Target, aspartyl/glutamyl-tRNA amidotransferase subunit B-related protein from Oenococcus (possibly a single domain): MSLTSDIQAAIIKAMKAQDKEKLSVLRMLKASISNKQIELGHELSDEEVVAVLASEVKSRRDSINDFKKGKRNDLVTMTEKEIEVLKTYLPEPLSEEQVSKMIDQAISNVNASGLRDMGKVMGQLSSRTKGRFDGSKLASLVKDKLGA

Starting design, a 74-residue minibinder: MSEEELYRVAEKLDDVEVVYFFLSMGKYREYFRRREAGESPGEAFVAVYRSMSPQEKRFFLEANLEEMLEVLRR

The site is mostly helical. It offers a nonpolar patch at target Phe67, Leu75 and Met78, polar and charged groups such as target Glu56, Arg60, Ser63, Asp66 and Arg72, and a helix face running from target Ser24 to Asn35. The binder meets it with helices 2, 3 and 5.

All structures and binding effects here are computed estimates, and none has been tested in the laboratory. Each design makes one edit to the binder and is compared with the working design, the best so far, which it replaces only if it ranks better.

## Tyr28 to phenylalanine

Binder Tyr28, in helix 3, hydrogen-bonds to target Ser63 and Asp66 and rests against target Phe67. What does phenylalanine in place of Tyr28 do?

Prediction: The design ranks worse, and its position on the target is uncertain. Only the hydroxyl is removed, so its hydrogen bonds probably matter.

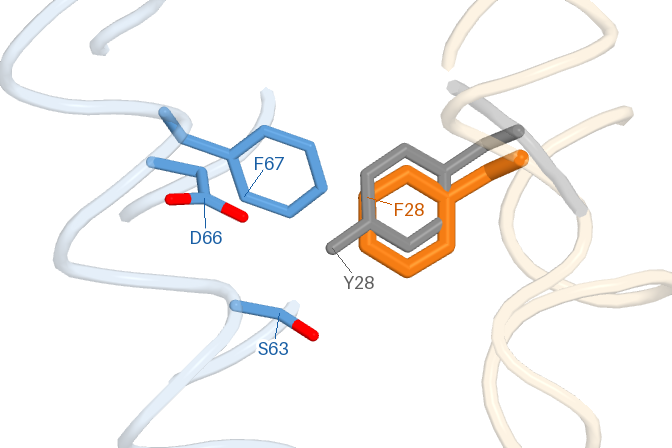
Phenylalanine (orange) in place of Tyr28 (gray), with target Ser63, Asp66 and Phe67 (blue). In every panel, a dashed line is a polar contact in that particular model; some don't hold up in repeat predictions, and the text doesn't count them.

## Glu67 to aspartate

In helix 5, binder Glu67 hydrogen-bonds to target Ser24. How does aspartate in place of Glu67 fare?

Prediction: The calculation favors it, and this becomes the working design. The shorter acid keeps the hydrogen bond and adds a salt bridge to target Arg27, a plausible source of the gain. Binder Ala63 also meets target Met28, while binder Phe59 leaves target Asn35.

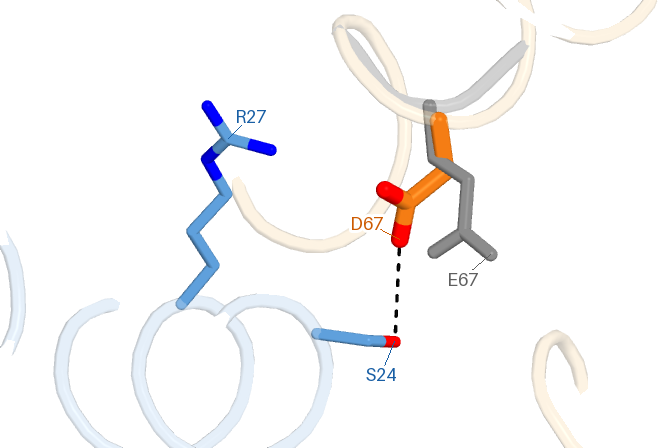
Aspartate in place of Glu67, with target Ser24 and Arg27.

## Asp15 to leucine

Binder Asp15, in helix 2, forms a salt bridge with Arg72 in a target loop. What follows from leucine in place of Asp15?

Prediction: A much weaker binder is expected. No reliable bound arrangement emerges, probably because leucine offers the arginine no opposite charge.

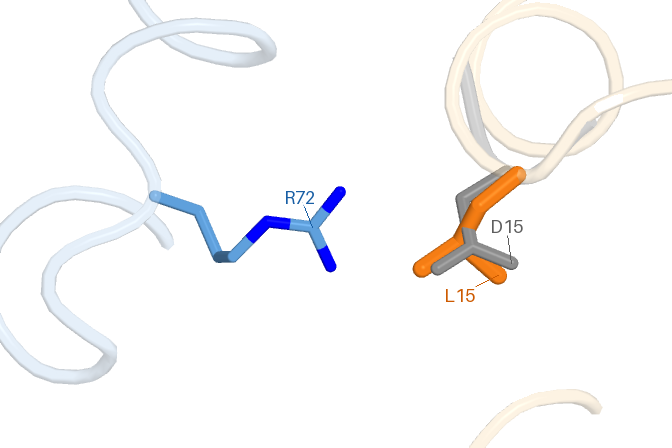
Leucine in place of Asp15, laid onto the earlier design's pose, with target Arg72.

## Arg29 to histidine

Binder Arg29, in helix 3, makes a salt bridge to target Asp66. What about histidine in place of Arg29?

Prediction: The edit is strongly disfavored by the calculation, and the binder cannot be placed with confidence. Shorter and mostly uncharged, histidine is unlikely to sustain the bridge.

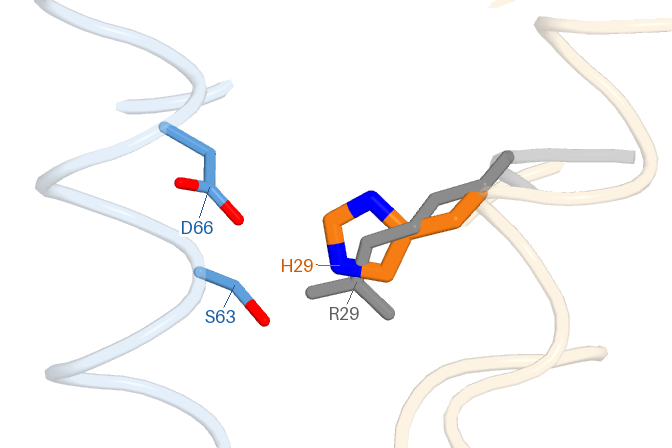
Histidine in place of Arg29, with target Ser63 and Asp66.

## Phe22 to leucine

Binder Phe22, in helix 2, has no lasting contact with the target. How does leucine in place of Phe22 compare?

Prediction: It ranks better and joins the working design. Leucine has no steady target partner either, but binder Tyr20 now touches and hydrogen-bonds to target Ser24, and binder Phe59 regains target Asn35. The benefit may be indirect, through the way the binder's helices settle.

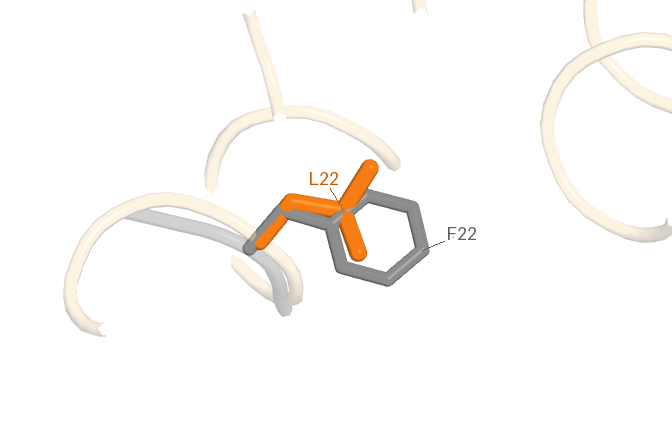
Leucine in place of Phe22, with no target residue near enough to draw.

## Phe59 to leucine

The ring of binder Phe59, in helix 5, lies across target Ala31, Ser32 and Asn35. What happens with leucine in place of Phe59?

Prediction: The edit is predicted to destabilize the complex greatly. Leucine reaches only target Ala31, and binder Arg58 loses its hydrogen bond to target Asn35, though binder Tyr28 gains packing against target Asp66. Covering this helix face seems to take a broad ring.

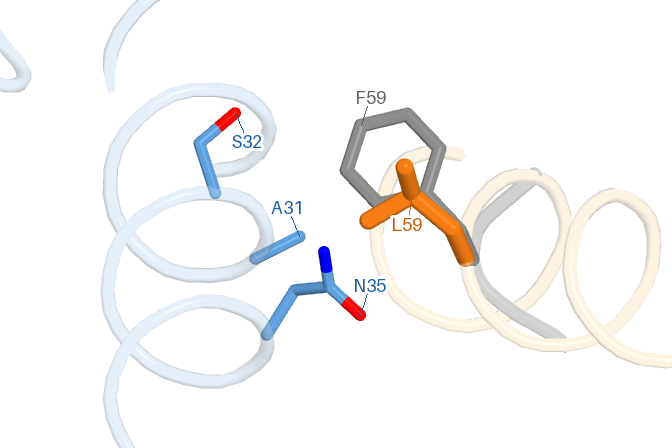
Leucine in place of Phe59, with target Ala31, Ser32 and Asn35.

## Val16 to glycine

Binder Val16, in helix 2, sits against target Asp74 and Leu75. Where does glycine in place of Val16 rank?

Prediction: It ranks far worse, with no dependable model of the complex. Glycine removes the packing side chain and tends to loosen helices, and either effect could be responsible.

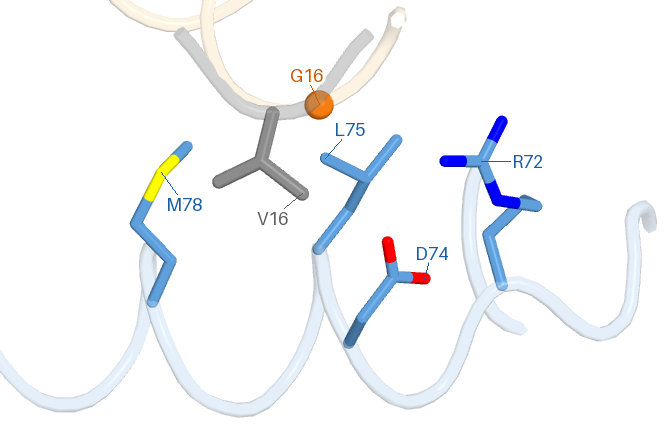
Glycine in place of Val16, with target Arg72, Asp74, Leu75 and Met78.

## Arg58 to tyrosine

Binder Arg58, in helix 5, hydrogen-bonds to target Asn35. What is the effect of tyrosine in place of Arg58?

Prediction: It is predicted to be harmful. Tyrosine finds no steady partner, and neighboring binder Phe59 trades target Ala31 for target Ile38. The added ring may disturb the seating of that neighbor.

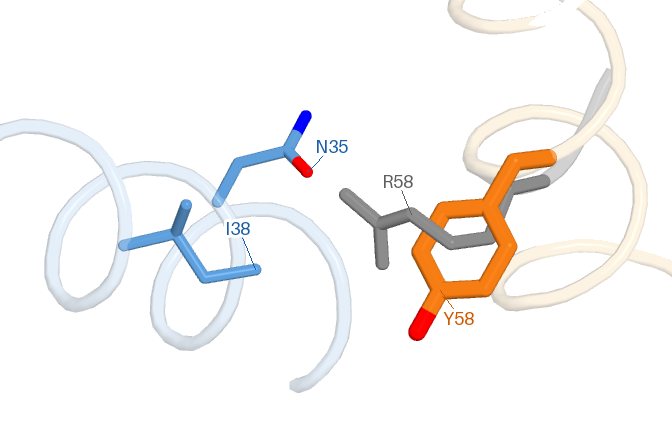
Tyrosine in place of Arg58, with target Asn35 and Ile38.

## Leu23 to proline

Binder Leu23, in helix 2, nestles against target Arg60 and Phe67. What comes of proline in place of Leu23?

Prediction: The calculation strongly disfavors it and leaves the binding mode unresolved. Proline lacks the backbone hydrogen that helical bonding needs, so it probably distorts this contact-rich helix.

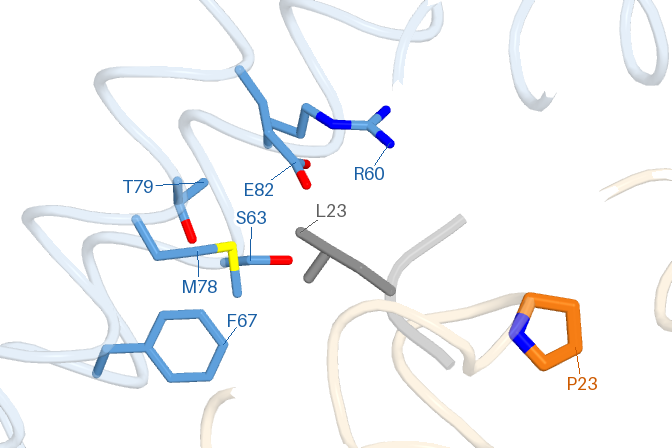
Proline in place of Leu23, laid onto the earlier design's pose, with target residues including Arg60, Phe67 and Met78.

## Glu62 to serine

Binder Glu62, in helix 5, leans on target Ala31. How does serine in place of Glu62 fare?

Prediction: The edit is predicted to be harmless, but brings no gain and is not kept. Serine only grazes target Ala31, and binder Arg58 loses its bond to target Asn35, suggesting that neither contact contributes much.

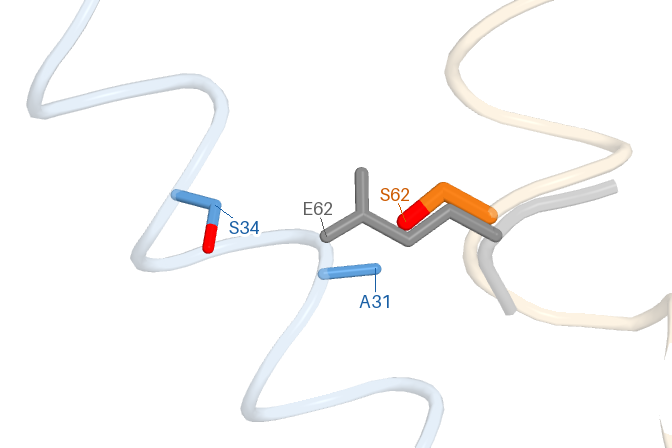
Serine in place of Glu62, with target Ala31 and Ser34.

## Ser24 to asparagine

The binder's own Ser24, in helix 2, touches target Met28 and hydrogen-bonds to target Glu56 and Arg60. What does asparagine in place of Ser24 do?

Prediction: This design is expected to be a far weaker binder. The methionine contact survives, but the hydrogen bonds disappear. Although polar, asparagine is probably too long to match the geometry of the small hydroxyl.

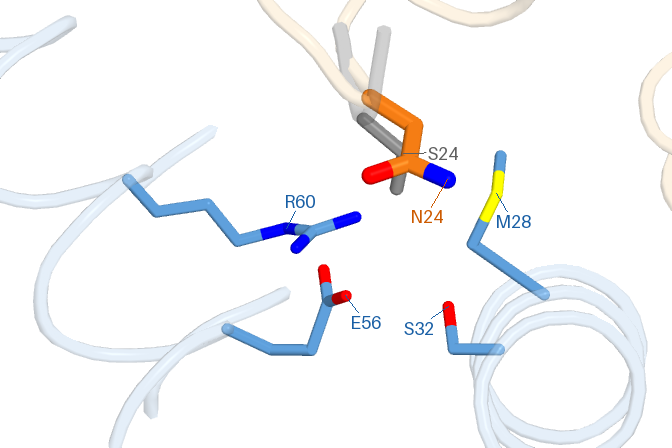
Asparagine in place of Ser24, with target Met28, Ser32, Glu56 and Arg60.

## Arg58 to glutamine

The working design still has its hydrogen bond from binder Arg58 to target Asn35. What about glutamine in place of Arg58?

Prediction: The ranking is essentially unchanged, and arginine stays. Glutamine makes no lasting target contact, so the bond looks dispensable, and tyrosine's penalty more likely came from its ring.

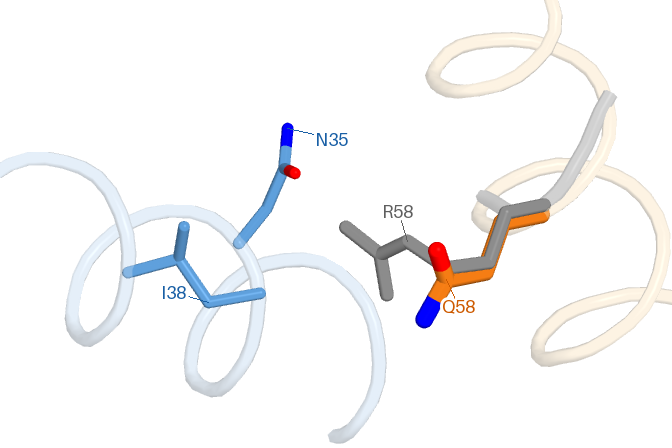
Glutamine in place of Arg58, with target Asn35 and Ile38.

## Tyr20 to arginine

Binder Tyr20, in helix 2, contacts target Ser24, Met78 and Glu82, with hydrogen bonds to that serine and the backbone of target Val25. How does arginine in place of Tyr20 compare?

Prediction: The edit is predicted to be helpful and is carried forward. Arginine still lies against target Met78 and Glu82, and binder Leu23 now reaches that methionine too. The tyrosine's hydrogen bonds go, as does that of binder Arg58. A positive charge near the glutamate may help, but no salt bridge appears, and the contacts do not fully explain the gain.

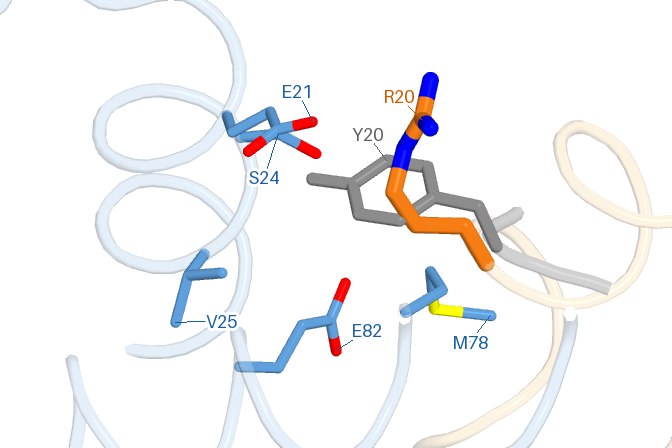
Arginine in place of Tyr20, with target Glu21, Ser24, Val25, Met78 and Glu82.

## Leu23 to phenylalanine

Binder Leu23 now touches target Arg60, Phe67 and Met78. What happens with phenylalanine in place of Leu23?

Prediction: The design ranks worse. The ring adds contacts with target Ser63, Thr79 and Glu82, and binder Arg20 forms a salt bridge to that glutamate. However, binder Ser24 loses its bond to target Arg60, and binder Ala63 parts from target Met28. The extra bulk seems to cost its neighbors more than it gains.

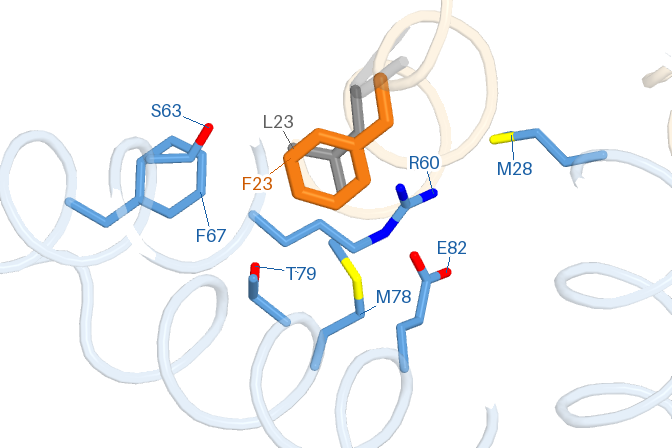
Phenylalanine in place of Leu23, with target residues including Arg60, Ser63, Phe67, Met78, Thr79 and Glu82.

## Ala63 to tryptophan

Binder Ala63, in helix 5, rests on target Met28. What follows from tryptophan in place of Ala63?

Prediction: It is predicted to destabilize the complex severely. Tryptophan touches target Met28 and Ala31, while binder Arg20 loses target Glu82. The large ring may hinder a close fit between the proteins.

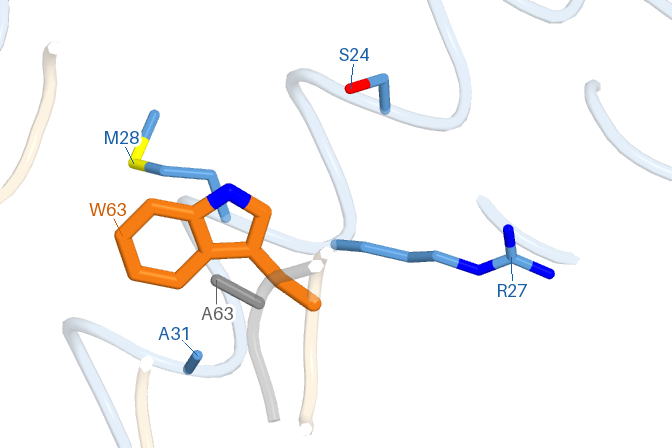
Tryptophan in place of Ala63, with target Ser24, Arg27, Met28 and Ala31.

## Asp15 to proline

Binder Asp15 lies against target Arg72 and pairs with its charge. Where does proline in place of Asp15 rank?

Prediction: It ranks worse than the working design. Proline only brushes the arginine. As with leucine, the missing negative charge is the likely cause.

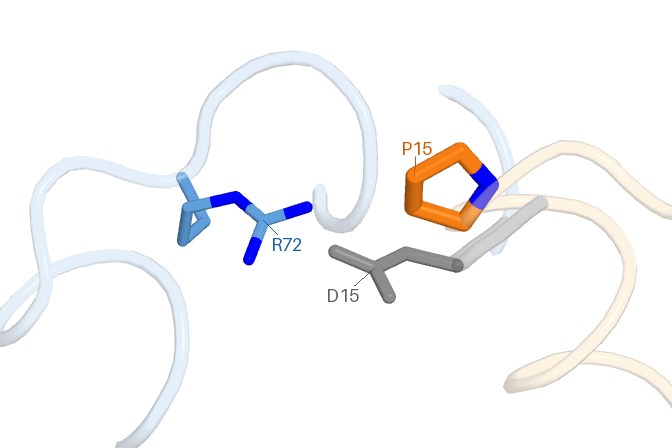
Proline in place of Asp15, with target Arg72.

## Glu66 to aspartate

Binder Glu66, in helix 5, sits alongside target Arg27. What is the effect of aspartate in place of Glu66?

Prediction: The calculation shows no real preference, so glutamate remains. Aspartate keeps the contact and adds a salt bridge, perhaps worth little because binder Asp67 already pairs with the same arginine.

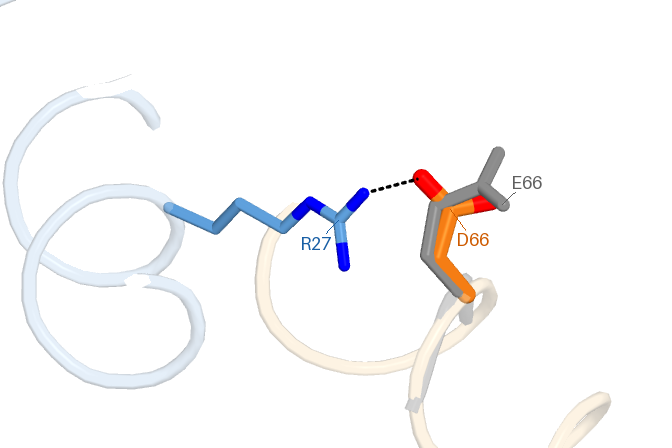
Aspartate in place of Glu66, with target Arg27.

## Phe59 to tyrosine

Binder Phe59 covers target Ala31, Ser32 and Asn35. How does tyrosine in place of Phe59 fare?

Prediction: Binding is expected to be about as strong, and the edit is not kept. Tyrosine covers the same residues and adds a hydrogen bond to target Ser32. Together with the leucine result, this suggests that the ring does the work.

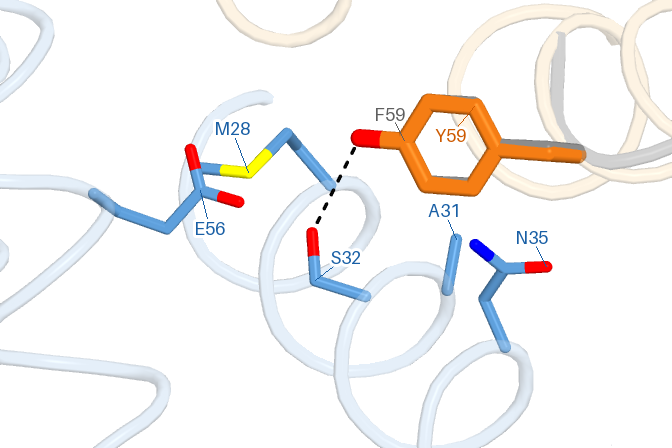
Tyrosine in place of Phe59, with target Met28, Ala31, Ser32, Asn35 and Glu56.

## Leu23 to proline, alongside Arg20

With binder Arg20 present, binder Leu23 contacts target Arg60, Phe67 and Met78. What does proline in place of Leu23 do in this setting?

Prediction: It is again predicted to be very harmful. The binder shifts, leaving proline just skimming target Met28. Binder Val16 and Val19 come away from target Leu75, the latter also from target Phe67, while binder Arg20 gains a salt bridge to target Glu21 and a backbone hydrogen bond to target Ser24. A distorted helix 2 probably no longer fits the nonpolar patch.

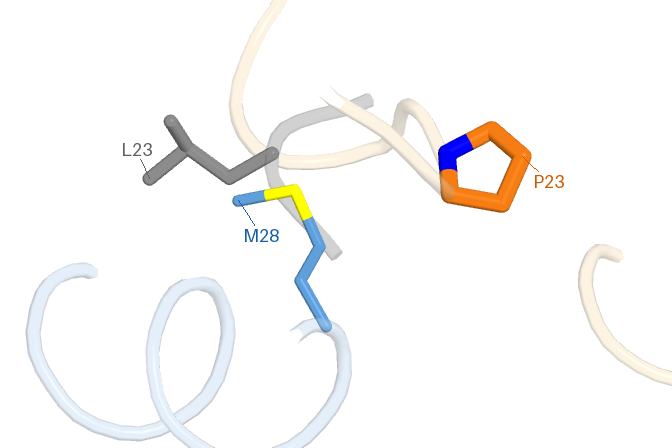
Proline in place of Leu23, with the old binder laid onto the new pose and target Met28 drawn.

## What does this target want from a binder?

The best design overall has aspartate in place of Glu67, leucine in place of Phe22 and arginine in place of Tyr20. It ranks far better than the start, and its interface is modeled with confidence.

Final design: MSEEELYRVAEKLDDVEVVRFLLSMGKYREYFRRREAGESPGEAFVAVYRSMSPQEKRFFLEANLEDMLEVLRR

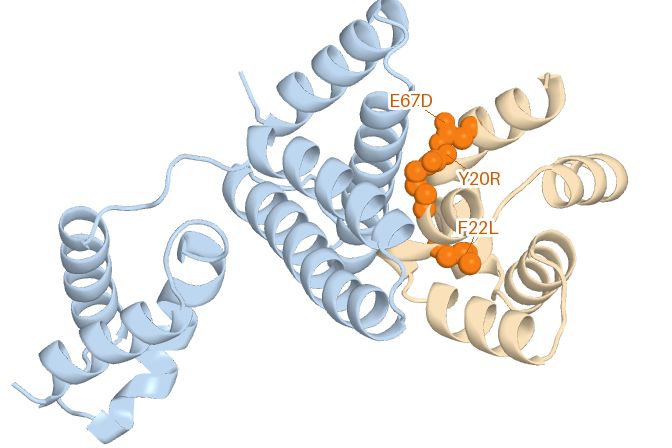
The whole final complex, with the target pale blue, the binder pale orange and the side chains that differ from the start as orange spheres.

The predictions favor an intact helix 2 that lays modest nonpolar side chains, binder Val16, Val19 and Leu23, on target Phe67, Leu75 and Met78. Around these they favor closely matched polar partners: binder Asp15 for target Arg72, binder Arg29 for target Asp66, the hydroxyl of binder Tyr28 for target Ser63 and Asp66, and the small binder Ser24 for target Glu56 and Arg60. Arginine is preferred to tyrosine at binder position 20, and leucine to phenylalanine at 22.

On binder helix 5, they favor an aromatic ring at 59, a small side chain at 63 and aspartate at 67, facing target Arg27. Binder positions 58, 62 and 66 tolerate the polar replacements tried.

They argue against glycine or proline at the helix 2 contacts tested, against breaking the matched polar pairs, and against bulky rings at binder positions 23, 58 and 63, where added contacts come with the loss of existing ones.